Mutating a nanobody against a Francisella helix-turn-helix protein

The target is a helix-turn-helix domain-containing protein from Francisella, possibly just one domain of it: MTHRHLTLSNRYCIEELLKLGYSTLQISKKIGYSETTIKKELSRNSIKGKYDADTAQKLYESRRSSNNHKLSDR

The starting binder is a 122-residue nanobody (VHH): QVQLQESGGGSVQAGGSLKLSCAASGRTLGDYSMGWFRQAPGQDREFVATINTYDSIYYADSVKGRFTISRDNAKNTGYLQMNSLKPEDTAVYYCAAAKLFPRDNSEEYDYWGQGTQVTVSS

The predicted pose of the binder on its target:
Amino acid sequence: MTHRHLTLSNRYCIEELLKLGYSTLQISKKIGYSETTIKKELSRNSIKGKYDADTAQKLYESRRSSNNHKLSDR
Amino acid sequence: QVQLQESGGGSVQAGGSLKLSCAASGRTLGDYSMGWFRQAPGQDREFVATINTYDSIYYADSVKGRFTISRDNAKNTGYLQMNSLKPEDTAVYYCAAAKLFPRDNSEEYDYWGQGTQVTVSS
């Protein structure tokens, strides 16, 4: 069972493996997440076909902050 | 949306060379992974080569050392230089583009050209 979110360290690994030409399947196996999780990460957090780990982390954090505002109303 | 159009196909004797072009319009090709695939009559579509947005390149084993994928972002065009052509390279060649980072899985490419015929005579 894992509901764990990708870490910043994971995002640096993803970026480097993409630069080396690894497939999403190979990346999923190397970092221990499903290929679906990797594809979703790349789809949501890439800009103009590039994946930058620091930028991706900030986009992720921004979404979590926005969701927390809605939850605090209860 | 990116639209893709291949050109440069034709007939050539075994051992010859051809250079295929893939002109893109609508969007910047450099923001996409670009691949070449081919399909011979009665066969499944076969992966040939891919280049991602970091210019990392991967070739099918059957074409390594003979084919070179490249692109020219100023012309919004991708290329496949095919040297030392063999009769088994005869196929319709397709250019494809993807928003993500596929390699050899044709189902992960989002946009496709109409194809250009390459025929290699013995």
């Amino acid at each position: 069972m894992t509901h764990r979110h990708l870490t910043l360290s994971n995002r640096y690994c993803i970026e480097e493996l993409l630069k080396l030409g690894y497939s999403t399947l190979q990346i999923s196996k190397k970092i221990g997440y499903s290929e679906t999780t990797i594809k979703k990460e790349l789809s949501r957090n890439s800009i103009k076909g590039k994946y930058d780990a620091d930028t991706a982390q900030k986009l992720y954090e921004s979404r979590r902050s926005s969701n927390n505002h809605k939850l605090s109303d209860r | 949306q990116v639209q893709l159009q291949e050109s440069g196909g034709g007939s050539v004797q075994a051992g010859g060379s051809l250079k295929l072009s893939c002109a893109a319009s609508g969007r910047t090709l450099g923001d996409y992974s670009m691949g070449w695939f081919r399909q011979a009559p009665g066969q499944d579509r076969e992966f040939v080569a891919t280049i991602n947005t970091y210019d990392s390149i991967y070739y099918a084993d059957s074409v390594k050392g003979r084919f070179t994928i490249s692109r020219d972002n100023a012309k919004n065009t991708g290329y496949l230089q095919m040297n030392s052509l063999k009769p088994e390279d005869t196929a319709v060649y397709y250019c494809a583009a993807a928003k993500l980072f596929p390699r050899d899985n044709s189902e992960e490419y989002d946009y496709w050209g109409q194809g250009t015929q390459v025929t290699v005579s013995s």

The site includes the target's helical residues Glu15, Leu18, Lys19, Leu20, Thr24, Gln26, Glu35, Lys39, Leu42 and Ser43, and two loop stretches, Gly21 to Ser23 and Lys48 to Tyr51. The nanobody meets it with all three binding loops, CDR1, CDR2 and CDR3. Numbering runs sequentially along each chain and follows no antibody scheme.

All structures and effects here come from computation, not experiment. Every mutation is in the binder. Each variant is built from and compared with the reference, the best design so far, which is initially the starting nanobody.

1. Q: What does Asp31Glu in CDR1 do? A: Predicted binding stays about the same. Aspartate rests against the target's Lys48, and so does glutamate. The mutation keeps the negative charge and adds one carbon of reach, apparently with nothing new to gain from it. The reference is unchanged.

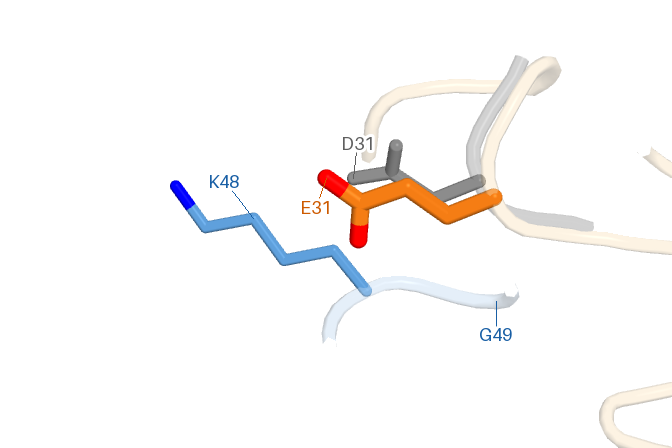
Asp31Glu beside target Lys48 and Gly49, with the old side chain gray, the new one orange and target residues blue. These views use one predicted model apiece and draw its polar contacts as dashes; the text counts only contacts that most of the models share.

2. Q: How does Phe101Leu in CDR3 fare? A: It is expected to be a weaker binder and is dropped. The phenylalanine ring lies against the target's Leu18 and Leu42, whereas the leucine variant cannot be placed reliably on the target. Leucine is also hydrophobic, but it may lack the broad, flat surface needed to cover this patch.

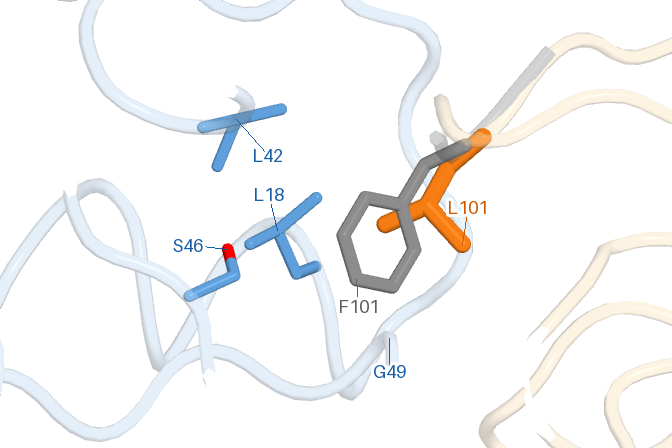
Phe101Leu with target Leu18, Leu42, Ser46 and Gly49.

3. Q: What follows from Leu100Lys in CDR3? A: A much weaker binder is expected, so the reference stays. Leu100 sits against the target's Leu42 and Ser43, and with lysine the binding geometry becomes uncertain. A charged group is probably a poor partner for Leu42, and the target's nearby Lys39 could repel it.

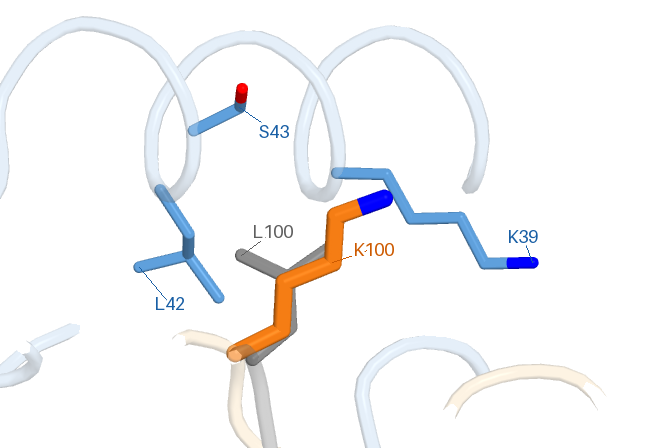
Leu100Lys with target Lys39, Leu42 and Ser43.

4. Q: How does Thr53Ile/Ser56Asp in CDR2 compare? A: This variant is expected to bind far more weakly and is set aside. In the reference, Thr53 touches the target's Gly49 and Lys50 and hydrogen-bonds to the Gly49 backbone, while Ser56 bonds to the Lys19 backbone. The variant yields no dependable model of the complex. Both hydroxyl groups are gone, a plausible cost, but the two mutations cannot be judged separately.

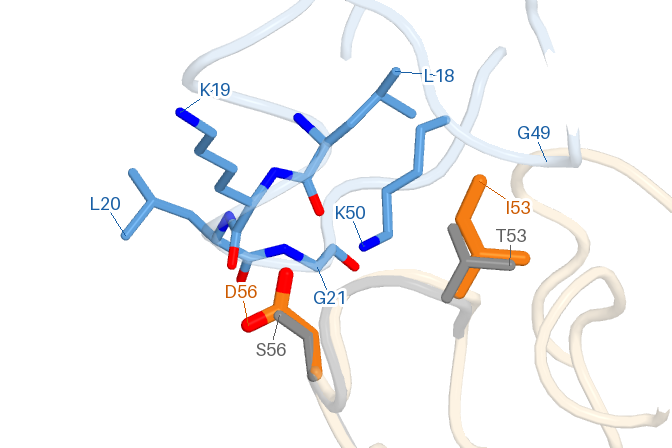
Thr53Ile/Ser56Asp laid onto the reference pose, with target Leu18 to Gly21, Gly49 and Lys50.

5. Q: What happens with Tyr54Phe/Phe101Asn, in CDR2 and CDR3? A: Expect a weaker binder, which is not kept. Tyr54 contacts the target's Leu18, Lys19 and Lys50 and hydrogen-bonds to the Tyr51 backbone, and Phe101 covers Leu18 and Leu42. The new contacts are unclear. Phenylalanine lacks tyrosine's hydroxyl, and asparagine puts a small polar group against two leucines, so either could be responsible.

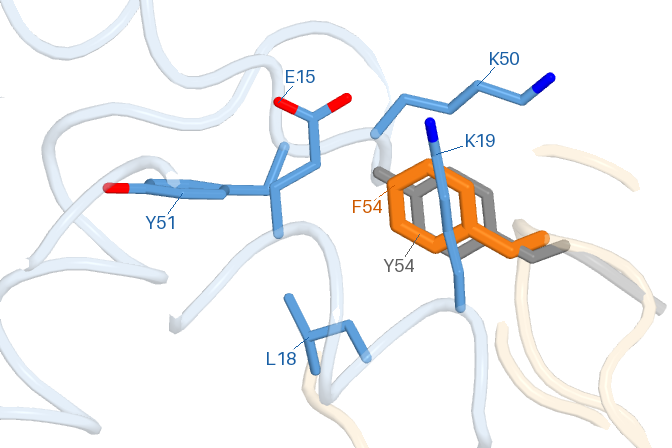
Tyr54Phe with target Glu15, Leu18, Lys19, Lys50 and Tyr51.

6. Q: What is the effect of Leu100Pro in CDR3? A: The variant is expected to be a weaker binder, and leucine stays. No trustworthy arrangement emerges to replace the old contacts with the target's Leu42 and Ser43. Proline is nonpolar, but it is short and restricts the backbone, so it may fail to reach this helix or may reshape the loop.

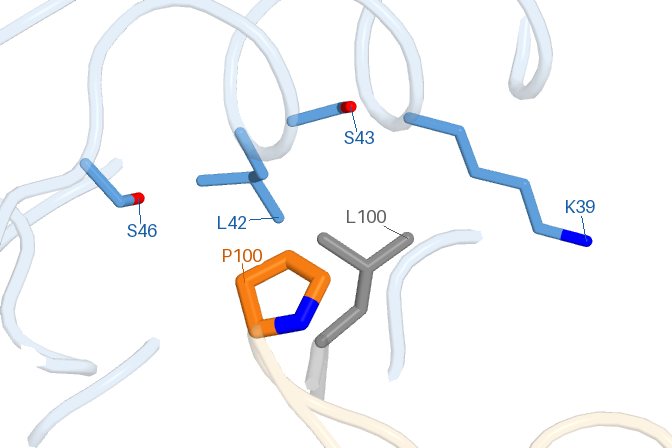
Leu100Pro with target Lys39, Leu42, Ser43 and Ser46.

7. Q: Where does Tyr54Trp in CDR2 leave the design? A: Expected binding is essentially unchanged, and the reference stands. Tryptophan keeps tyrosine's contacts with the target's Leu18, Lys19 and Lys50. It leans on Tyr51 but no longer hydrogen-bonds to that residue's backbone. The extra ring surface may roughly offset the lost bond.

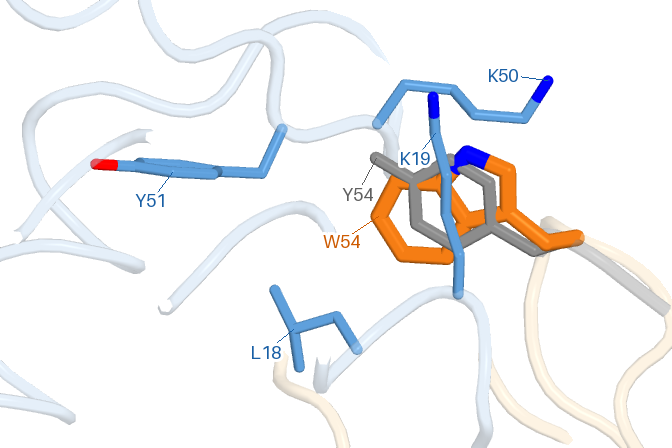
Tyr54Trp with target Leu18, Lys19, Lys50 and Tyr51.

8. Q: What does Thr53Pro in CDR2 bring? A: It gives what is expected to be a weaker binder and is discarded. Proline still touches the target's Gly49 and Lys50, but threonine's hydrogen bond to the Gly49 backbone disappears. Proline has neither a hydroxyl nor a backbone NH to donate. The missing bond is the likely cause, though a stiffer loop could contribute.

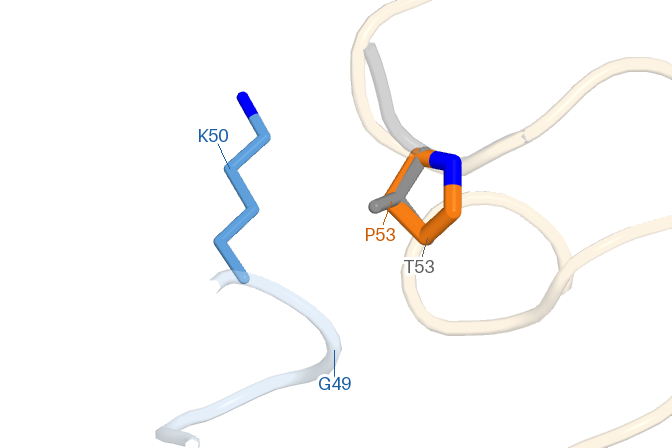
Thr53Pro with target Gly49 and Lys50.

9. Q: How does Arg103Phe/Glu108Trp in CDR3 perform? A: Predicted binding falls steeply, so neither mutation is retained. Arg103 lies along the target's Ser23 and hydrogen-bonds to Gln26 and the Gly21 backbone. Glu108 forms a salt bridge with the target's Lys39, although it also sits near the like-charged Glu35. The variant's position is unresolved. Aromatic rings seem ill suited to these polar partners, but each mutation's share is unknown.

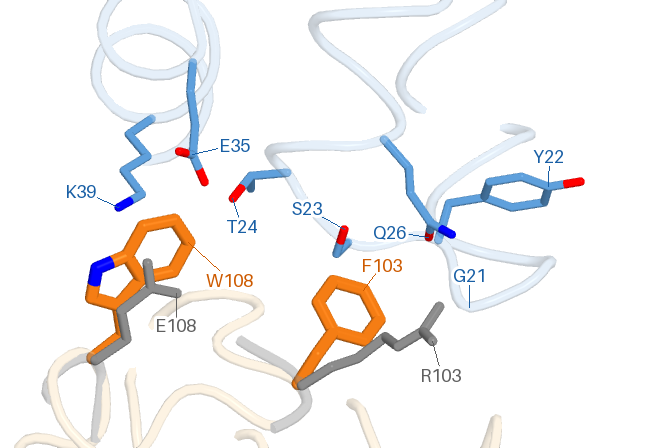
Arg103Phe/Glu108Trp laid onto the reference pose, with target Gly21 to Thr24, Gln26, Glu35 and Lys39.

10. Q: What comes of Thr53Ile/Arg103Leu, in CDR2 and CDR3? A: This pair is expected to make a far weaker binder and goes no further. Neither new side chain can make hydrogen bonds like those of Thr53 to the target's Gly49, or of Arg103 to Gly21 and Gln26. The complex cannot be modelled with confidence, and either loss, or both, could explain the result.

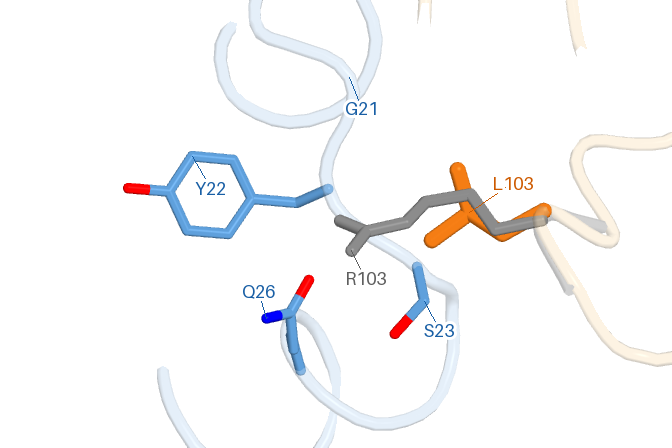
Arg103Leu laid onto the reference pose, with target Gly21, Tyr22, Ser23 and Gln26.

11. Q: What is the result of Asp31Glu/Phe101Tyr, in CDR1 and CDR3? A: The variant is expected to be a stronger binder and becomes the reference, with both mutations. Glu31 still meets the target's Lys48. Tyr101 keeps the ring contacts with Leu18 and Leu42 and adds a hydrogen bond to the Gly49 backbone, plus a main-chain bond with Thr24. The binder's Arg103 loses touch with Ser23 in this model. Since Asp31Glu alone was neutral, tyrosine probably supplies the gain, by adding a hydroxyl without giving up the ring.

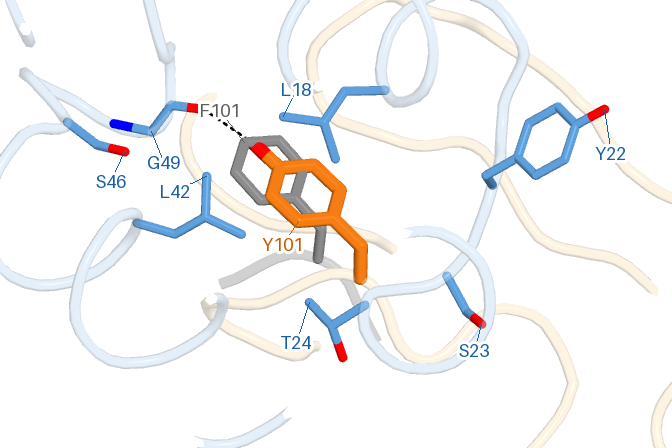
Phe101Tyr with target Leu18, Tyr22, Ser23, Thr24, Leu42, Ser46 and Gly49.

12. Q: What does Tyr54His in CDR2 change? A: A stronger binder is expected, and it takes over as the reference. Histidine gives up the target's Leu18 but keeps the contacts with Lys19 and Lys50 and the hydrogen bond to the Tyr51 backbone. Elsewhere, the binder's Ser56 now rests on Lys19 and bonds to the Gly21 backbone, Tyr101 bonds to the Tyr51 backbone, and Leu100 loses a contact with Lys39. The smaller ring may let its neighbors settle closer while preserving its own polar link.

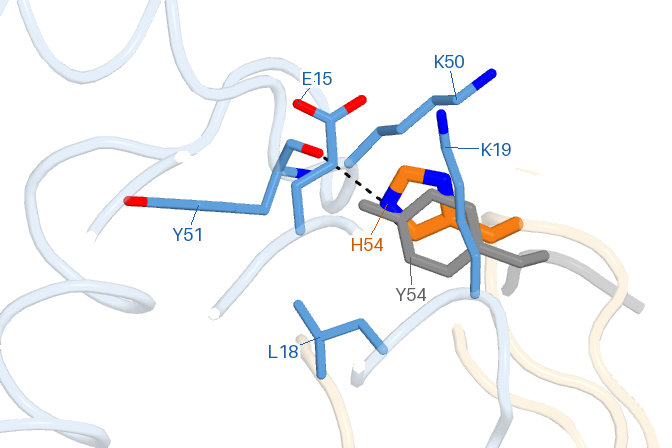
Tyr54His with target Glu15, Leu18, Lys19, Lys50 and Tyr51.

13. Q: How does Leu100Phe/Glu108Pro in CDR3 turn out? A: It is expected to be a much weaker binder, leaving the reference in place. Leu100 fits against the target's Leu42 and Ser43, and Glu108 pairs with Lys39, but the variant has no clear placement. Phenylalanine may crowd the helix, while proline removes the salt bridge's charge and may distort the loop. Neither effect is isolated.

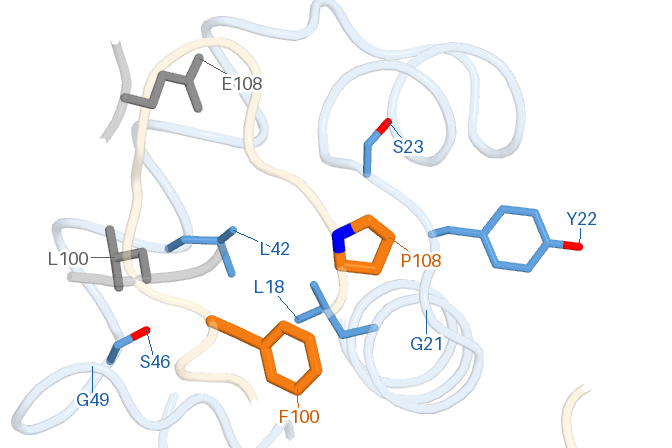
Leu100Phe/Glu108Pro with target Leu18, Gly21 to Ser23, Leu42, Ser46 and Gly49.

14. Q: What about Leu100Ile/Arg103Met in CDR3? A: Binding is expected to be far weaker, and both mutations are dropped. The new contacts cannot be read reliably. Isoleucine branches closer to the backbone than leucine and may sit differently on the target's Leu42. Methionine is long like arginine but cannot donate its hydrogen bonds to Gly21 and Gln26. The pair does not show whether isoleucine alone would be tolerated.

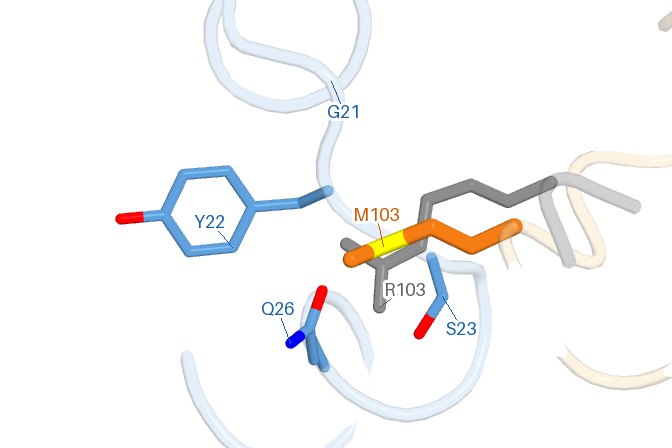
Arg103Met with target Gly21, Tyr22, Ser23 and Gln26.

15. Q: How does Arg103Ile in CDR3 do? A: The expectation is a much weaker binder, so arginine remains. Arginine reaches the target's Gly21, Ser23 and Gln26, whereas the isoleucine variant finds no well-defined fit. This single mutation isolates the position and suggests that it needs a long, positively charged hydrogen-bond donor. That agrees with the paired variants carrying phenylalanine, leucine or methionine here.

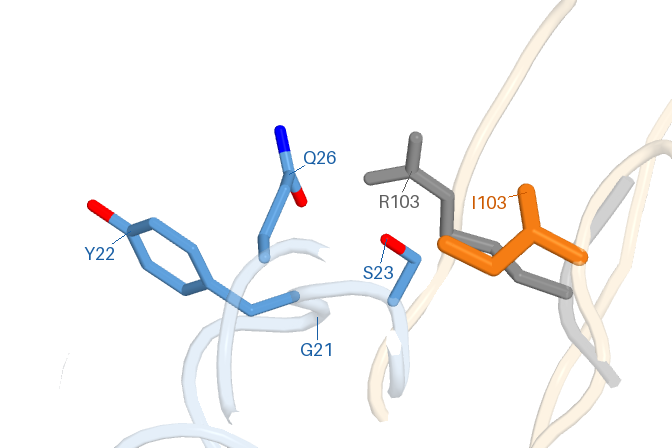
Arg103Ile laid onto the reference pose, with target Gly21, Tyr22, Ser23 and Gln26.

16. Q: What does Ser56Thr in CDR2 do? A: The variant is expected to be a stronger binder and is the new reference. Like serine, threonine touches the target's Lys19 and hydrogen-bonds to its backbone, but the bond to Gly21 is lost. The contacts do not explain the gain. The added methyl group may fit more snugly or steady the hydroxyl.

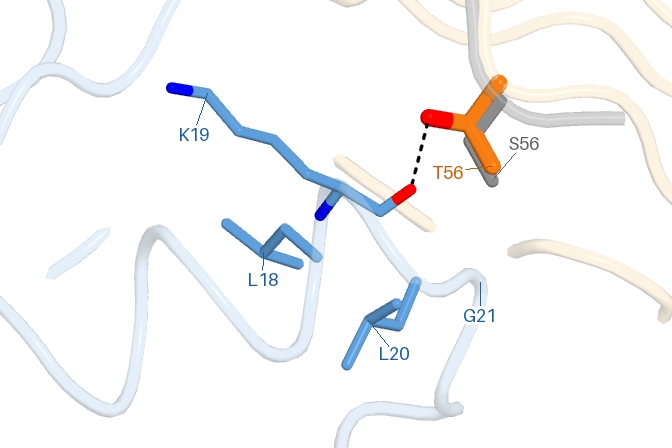
Ser56Thr with target Leu18, Lys19, Leu20 and Gly21.

The best design overall carries Asp31Glu/Tyr54His/Ser56Thr/Phe101Tyr. It is expected to be a much stronger binder than the starting nanobody, and its interface is modelled with confidence.

Its sequence is: QVQLQESGGGSVQAGGSLKLSCAASGRTLGEYSMGWFRQAPGQDREFVATINTHDTIYYADSVKGRFTISRDNAKNTGYLQMNSLKPEDTAVYYCAAAKLYPRDNSEEYDYWGQGTQVTVSS

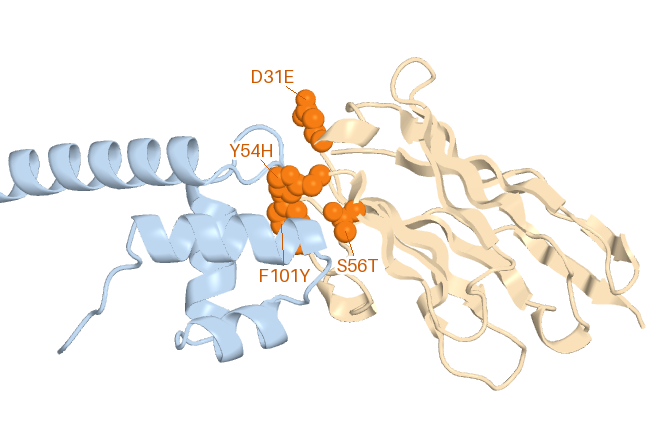
The final complex, with the target pale blue, the binder pale orange and the side chains that differ from the start as orange spheres.

What does this target want from a binder? The predictions favor hydrophobic cover for its Leu18 and Leu42, surrounded by hydrogen bonds to its backbone. In CDR3, Tyr101 does both jobs: in the final model it lies against those leucines and Tyr51 and bonds to the Gly49 and Tyr51 backbone. Leucine is preferred at binder position 100, and arginine at 103, facing the target's Gly21, Ser23 and Gln26. Glu108 pairs with the target's Lys39, though its importance was never tested alone.

In CDR2, the predictions favor small hydroxyl-bearing side chains, threonine at both 53 and 56, and a compact polar ring, histidine, at 54. The binder's Asn52 bonds to the target's Leu18 backbone but was never varied. Position 31 in CDR1 accepts either acidic residue beside the target's Lys48.

The predictions argue against hydrophobic replacements for Arg103, lysine or proline at 100, proline at 53 and removal of the ring at 101. Extra bulk at 54 brings no expected benefit.